Interviewer: How does the starting antibody Fv sit on its target, a VapB-type antitoxin from Sulfolobaceae?

Starting design: VH: EVQLVESGGGLVQPGGSLRLSCAASGFTLSGSQMHWVRQAPGKGLEWVASIYVDDGYTSYADSVKGRFTISADTSKNTAYLQMNSLRAEDTAVYYCARFKKEFDGSPGGFSLNFYWGQGTLVTVSS VL: DIQMTQSPSSLSASVGDRVTITCRASQSIYDLLAWYQQKPGKAPKLLIYSASTLQSGVPSRFSGSRSGTDFTLTISSLQPEDFATYYCQQDDFESSRWTFGQGTKVEIK

Target: MEPLKVKLSSGKEIVIDENVITVLNKYARTLLTLEGVAKEINLSGWEEAYDLIKSVPSWVLWTPLEMQKRSG

Folding the sequences together gives this model.
């Protein structure tokens, strides 16, 4: 029920909702860049996207595709 | 040294079957996406199939769906394309390709490990 | 499905010319596009990925750019070894499919 949140090194908190999970999986699995991640989820730039990547548990980046396709 | 070597091509009659192999050396298949791309004589590139090796998720072009099966065997470090019910329009050079991202702290966020084999010719003819 | 429209299908150019090849996506694909070079009898060679990132070992005369759904490969000063066929390719996460453009053959004038 409570959303997953991660705290960036800047102190900023990011809510890890379904959209963020989808974008991070797209980053892990396609040619999407960190600049692209930042644009898709409205981060300040690629540096903030990198901080987010380093801050999330690995399952956020590597959600099984079968689960994503079913839940989408 | 990273290599992908395709094998198993040849001449086959319509309705026949072939299994192509893509043997990898210099890296392990884990973490990779493996792709088959074909090129008919004098024609452009056509994507055929892919597999995400770690979760086994596969995708196929509509032109081959139901007839071709992509697979990977990590213990043999080899990807495969099983081709059944072959047709004349399947005549092509078949390339395998490996796609893997190496994540880094750059604006792009990764460098790309992307390799192609040299291809194996499949000719479907009476 | 996302369609890729590559143009022109062929062009003739001289060594030293600036060459521009375009691909248009039927919908937004962000930066999920790559450019390949292929010479006869050889496997394709990756030039550009993520719309504008130059692959390691590719000469700096090659560049890629994006404006909306329009993607451009530019060769700033064509060299003899650049006479080849060029393909764009998009990477669609939704379908987990790749789509290639139809190709652009660059020939000596």
């Amino acid at each position: 029920m409570e959303p997953l949140k991660v705290k960036l090194s800047s102190g900023k908190e990011i809510v890890i909702d379904e959209n963020v999970i989808t974008v991070l999986n797209k980053y892990a699995r396609t040619l999407l860049t960190l600049e692209g991640v930042a644009k898709e989820i409205n981060l300040s730039g690629w540096e903030e996207a990198y901080d987010l990547i380093k801050s999330v548990p690995s399952w956020v980046l590597w959600t099984p595709l079968e689960m994503q396709k079913r839940s989408g | 040294e990273v290599q992908l070597v395709e094998s198993g091509g040849g001449l086959v009659q319509p309705g026949g079957s072939l299994r192509l192999s893509c043997a990898a050396s210099g890296f392990t298949l884990s973490g990779s996406q493996m792709h088959w791309v074909r090129q008919a004589p004098g024609k452009g590139l056509e994507w055929v199939a892919s597999i995400y090796v770690d979760d086994g998720y596969t995708s196929y072009a509509d032109s081959v769906k139901g007839r071709f099966t992509i697979s990977a065997d990590t213990s043999k470090n080899t990807a495969y394309l099983q081709m059944n019910s072959l047709r004349a329009e399947d005549t092509a050079v078949y390339y395998c390709a490996r796609f893997k991202k190496e994540f880094d702290g750059s604006p792009g966020g990764f460098s790309l490990n992307f390799y192609w084999g040299q291809g194996t010719l499949v000719t479907v003819s009476s | 499905d996302i369609q890729m429209t590559q143009s022109p299908s062929s062009l003739s150019a001289s060594v030293g010319d600036r060459v521009t090849i375009t691909c248009r996506a039927s919908q937004s694909i962000y930066d999920l596009l790559a450019w390949y070079q292929q010479k006869p009898g050889k496997a394709p060679k990756l030039l550009i990925y993520s719309a504008s990132t130059l692959q390691s070992g590719v000469p700096s005369r090659f560049s890629g750019s994006r404006s909306g759904t329009d993607f451009t490969l530019t060769i700033s000063s064509l060299q003899p070894e650049d006479f080849a066929t060029y393909y764009c390719q998009q990477d669609d996460f939704e379908s987990s499919r790749w789509t290639f453009g139809q190709g652009t053959k660059v020939e000596i004038k």

Designer: All structures and effects here are model predictions, plausible but untested by experiment. Numbering runs sequentially along each chain, and residues not marked heavy or light belong to the target.

The antibody surrounds the target loop from T30 to T33. Heavy F99, F110 and L112 and light L32 and Y49 gather around target L31, while heavy D55 forms a salt bridge with target R29. This design is our first template.

Interviewer: The first step changes heavy D to E at position 104, heavy G to A at position 109 and light L to I at position 33. What happens?

Designer: It is expected to hurt, so the template stays. Heavy G109 hydrogen-bonds through its backbone to target Y27, and alanine loses that bond, perhaps because the loop needs glycine's flexibility. The other mutations also lose their faint contacts, so the blame may be shared.

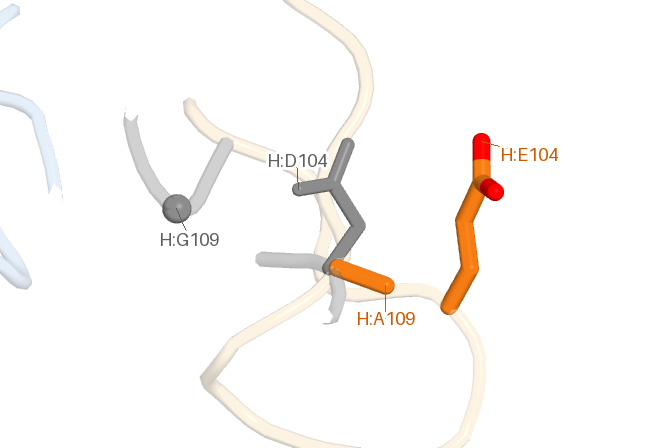
Heavy G to A at position 109 and D to E at position 104, with the old binder overlaid on the new pose, old side chains gray, new ones orange and no target residue (otherwise blue) close enough to draw. The close-ups each come from a single predicted structure, whose polar contacts are dashed; the text goes by what most predictions agree on, which may be fewer bonds.

Interviewer: What about heavy D to Y at position 55, heavy G to Y at position 109 and light S to D at position 95?

Designer: These are expected to hurt badly, and no reliable pose emerges. Removing the charge that pairs with target R29 and crowding the glycine site are both plausible causes.

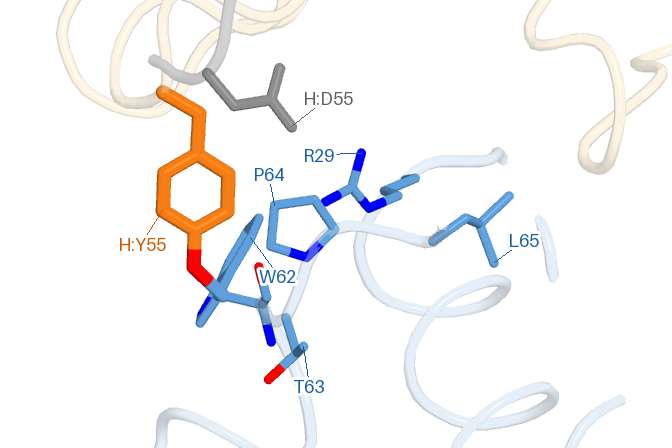
Heavy D to Y at position 55, with target R29, W62 and L65.

Interviewer: And heavy Y to F at position 52, heavy G to H at position 108 and light L to V at position 32?

Designer: This step is expected to help and becomes the template. Heavy H108 keeps glycine's backbone bond to target L34, while its side chain adds packing on T33 and a hydrogen bond to E35. That may explain the gain, though no mutation is isolated. Heavy F52 retains the tyrosine's contacts, and light V32 trades target L31 for T30.

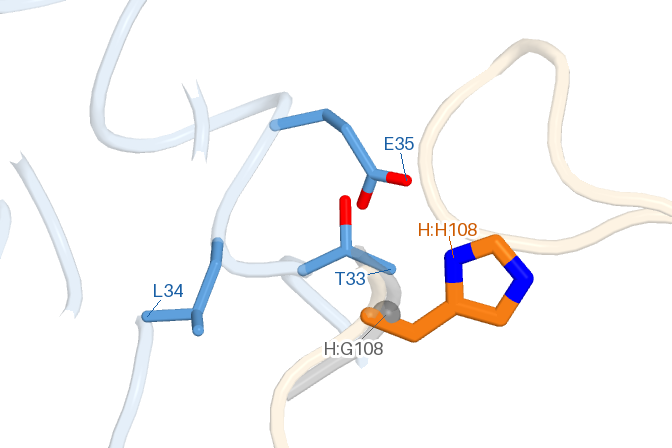
Heavy G to H at position 108, with target T33, L34 and E35.

Interviewer: Next come heavy F to G at position 52, heavy F to K at position 110, light D to E at position 31 and light Y to R at position 49.

Designer: Together they are expected to hurt a great deal. The lost rings take with them packing on target R29, L65 and the central loop, where charged replacements probably suit the leucines poorly. Light E31 gains hydrogen bonds to T33 but gives up the salt bridge to K39.

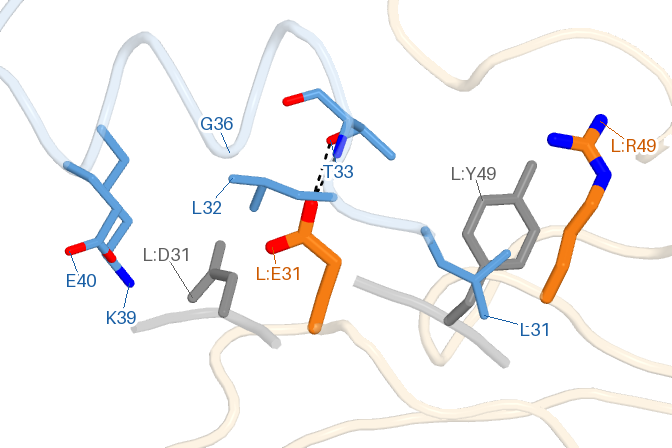
Light D to E at position 31 and Y to R at position 49, with target L31, T33 and K39.

Interviewer: How about heavy F to V at position 99, heavy F to L at position 110 and light Y to E at position 30?

Designer: That is also expected to hurt severely, and the pose shifts. The smaller heavy side chains only graze the loop that the phenylalanines cover. Light Y30 rests against target K26 and E40, whereas glutamate brings a like charge near E40, probably repelling it.

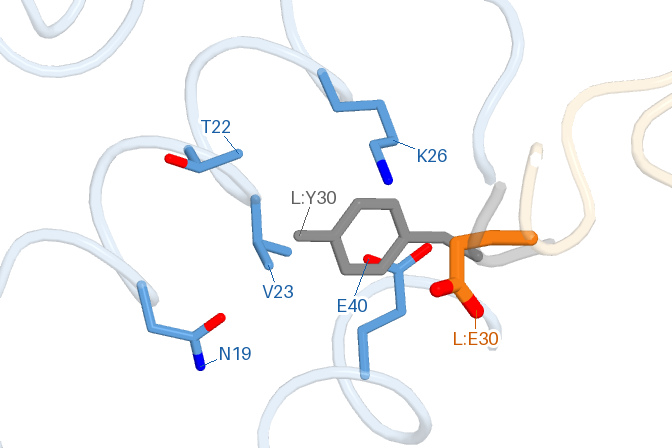
Light Y to E at position 30, with target K26 and E40.

Interviewer: What follows from heavy F to I at position 99, heavy F to Y at position 110 and light S to G at position 50?

Designer: Little change is expected, and the template stands. Heavy Y110 preserves the ring's packing and adds hydrogen bonds to the backbone of target L31 and L32. This may offset the packing lost at heavy I99 and the bonds to T33 lost at light G50.

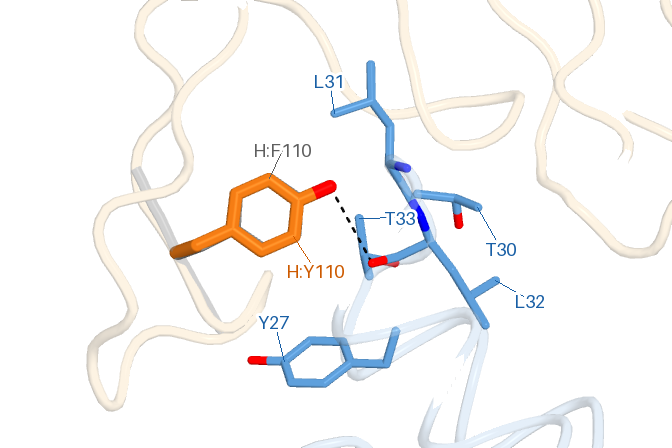
Heavy F to Y at position 110, with target Y27, L31, L32 and T33.

Interviewer: And light S to D at position 50 with light R to P at position 97?

Designer: The pair is expected to help, and both carry forward. Their own contacts don't explain why: aspartate meets target L32 and T33 as serine does, and neither residue at light position 97 holds a contact. The benefit may be indirect, since light D92 gains a salt bridge to K26 and light E94 reaches P64 and L65.

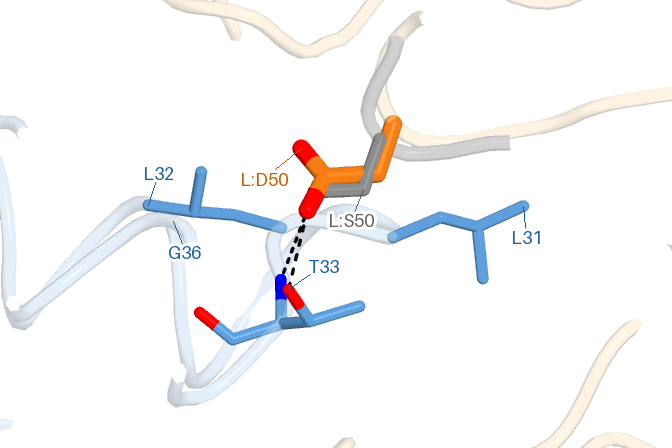
Light S to D at position 50, with target L32 and T33.

Interviewer: Now take heavy F to H at position 110, light D to S at position 50 and light E to L at position 94.

Designer: This combination is expected to hurt. The more polar heavy H110 only brushes the target loop, and light L94 loses the hydrogen bonds to the backbone of L65 and E66. Light S50 still bonds to T33, though it no longer leans on L32.

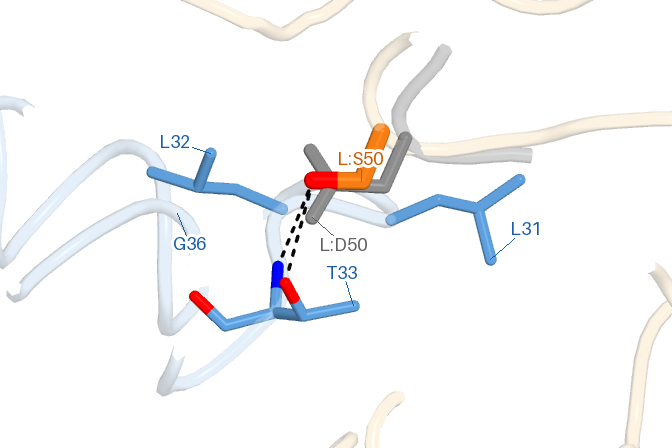
Light D to S at position 50, with target L32 and T33.

Interviewer: What of heavy P to Y at position 107 and heavy L to M at position 112?

Designer: They are expected to hurt greatly, leaving no trustworthy pose. In the template, heavy P107 lies against target W46 and heavy L112 against L31. Proline's rigidity may shape the binding loop, but the mutations can't be separated.

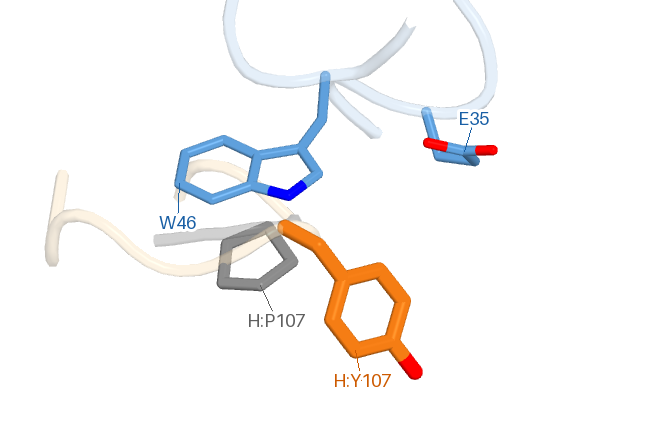
Heavy P to Y at position 107, with target E35 and W46.

Interviewer: Suppose we combine heavy D to E at position 55, heavy S to I at position 106, heavy P to F at position 107 and light Y to H at position 49?

Designer: Again the step is expected to hurt badly, with the pose uncertain. Replacing heavy P107 with an aromatic residue is the common thread, although the salt bridge to R29 and the packing on L31 and T33 are also at stake.

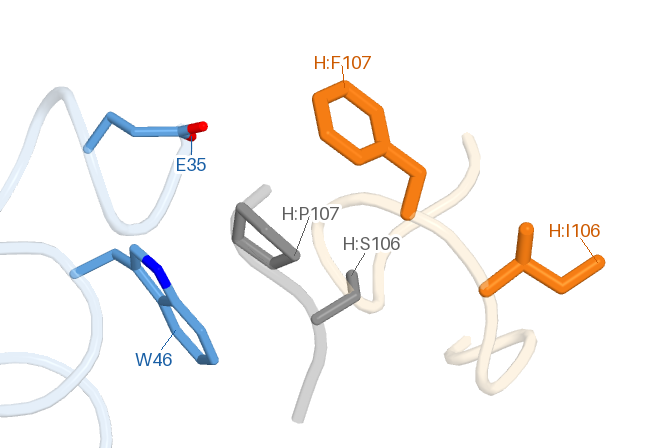
Heavy P to F at position 107 and S to I at position 106, overlaid on the template's pose, with target E35 and W46.

Interviewer: And heavy D to I at position 55, heavy F to L at position 103, light Y to F at position 49 and light F to Y at position 93?

Designer: These are expected to hurt sharply. Heavy I55 touches target P64 but cannot pair with R29, which turns to heavy D54, and heavy L103 loses A28. Light F49 keeps its packing and light Y93 adds hydrogen bonds to N25 and L65, apparently without making up the loss.

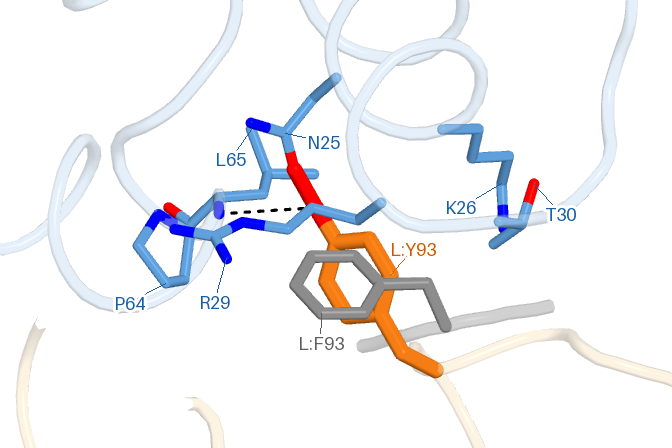
Light F to Y at position 93, with target N25, K26, R29 and L65.

Interviewer: How do heavy Y to R at position 57 and light Y to L at position 30 fare?

Designer: They are expected to hurt a lot. Heavy R57 still meets target P64. Light L30 keeps K26 and E40 but loses T22, V23 and the hydrogen bond to N19, suggesting that tyrosine's reach and hydroxyl matter.

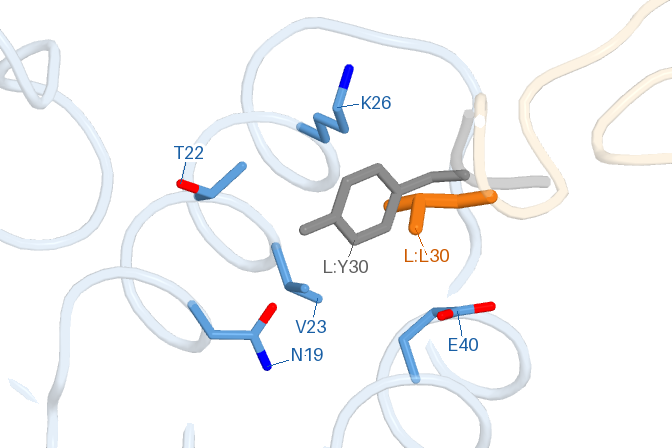
Light Y to L at position 30, with target N19, T22, V23, K26 and E40.

Interviewer: Consider heavy G to L at position 105, heavy S to W at position 106, light Y to Q at position 30 and light D to L at position 50.

Designer: This set is expected to hurt. Heavy W106 gains target Y27 and Y50, but heavy L105 finds no lasting partner, and heavy F103 slips off A28 and W62. Light Q30 bonds to E40 while losing most of tyrosine's contacts, and the nonpolar light L50 drops the hydrogen bonds to T33.

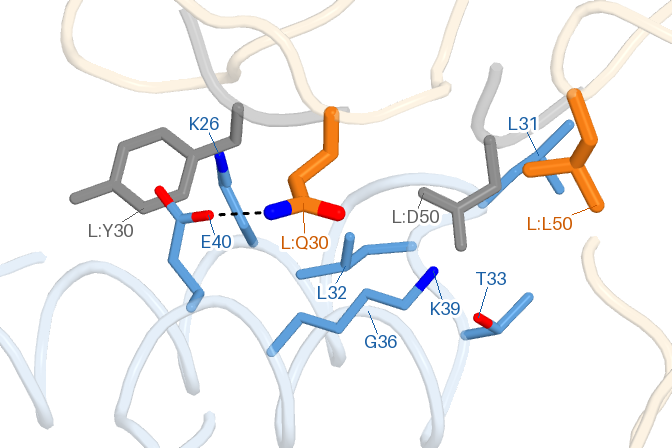
Light Y to Q at position 30 and D to L at position 50, with target L31, L32, T33 and E40.

Interviewer: What about heavy K to Y at position 100 and light E to F at position 94?

Designer: No real difference is expected, so neither is kept. Heavy position 100 stays off the target. Light F94 exchanges glutamate's bonds to L65 and E66 for packing on T22, N25, K26 and L65, seemingly an even trade.

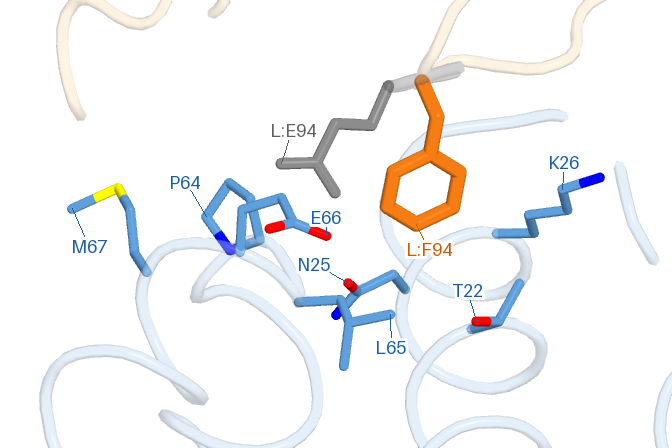
Light E to F at position 94, with target T22, N25, K26 and L65.

Interviewer: And heavy K to Y at position 100, heavy G to V at position 105, heavy S to K at position 111 and light Y to W at position 49?

Designer: This step is expected to help, giving a new template. Heavy V105 settles against target W46 and Y50, which glycine hardly reaches, and heavy P107 regains E35. Covering those rings is a plausible cause, though leucine, in different company, fails to do it. Light W49 keeps L31 but loses T33, and the other mutations make no stable contact.

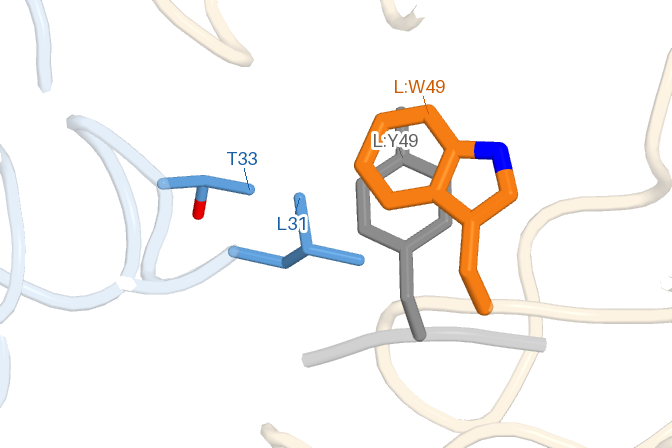
Light Y to W at position 49, with target L31 and T33.

Interviewer: What do heavy S to I at position 30 and heavy E to D at position 102 do?

Designer: They are expected to be neutral, and the template is unchanged. Neither position engages the target before or after.

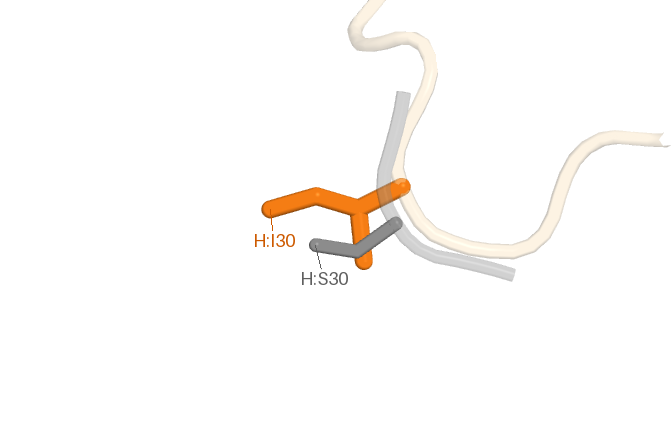
Heavy S to I at position 30, with no target residue near enough to draw.

Interviewer: Which design comes out best overall?

Designer: The current template, predicted to be far better than the start. It carries heavy F52, Y100, V105, H108 and K111, and light V32, W49, D50 and P97.

Its sequence is: VH: EVQLVESGGGLVQPGGSLRLSCAASGFTLSGSQMHWVRQAPGKGLEWVASIFVDDGYTSYADSVKGRFTISADTSKNTAYLQMNSLRAEDTAVYYCARFYKEFDVSPHGFKLNFYWGQGTLVTVSS VL: DIQMTQSPSSLSASVGDRVTITCRASQSIYDVLAWYQQKPGKAPKLLIWDASTLQSGVPSRFSGSRSGTDFTLTISSLQPEDFATYYCQQDDFESSPWTFGQGTKVEIK

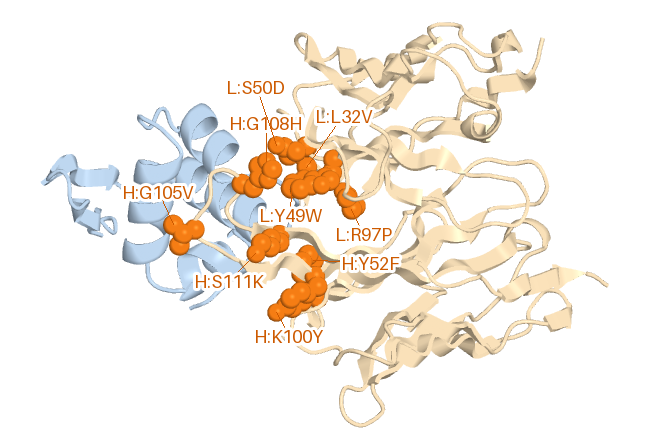
The final complex, with the target pale blue, the binder pale orange and side chains that differ from the start as orange spheres.

Interviewer: So what does this target want from a binder?

Designer: The predictions favor hydrophobic cover around target L31, with phenylalanine or tyrosine at heavy 110 and an aromatic ring at light 49, supported by heavy F99 and L112. Nearby, heavy F103 covers target Y27 and W62, and heavy V105 covers W46 and Y50. They also favor acidic residues at heavy 55, light 31 and light 92, facing target R29, K39 and K26 respectively, along with histidine at heavy 108, tyrosine at light 30 and a small polar residue at light 50.

Because the mutations come in groups, each preference is an inference. With that caution, the predictions argue against replacing heavy P107 or G109, swapping the rings around target L31 for small or charged side chains, or putting an acid at light 30 beside target E40.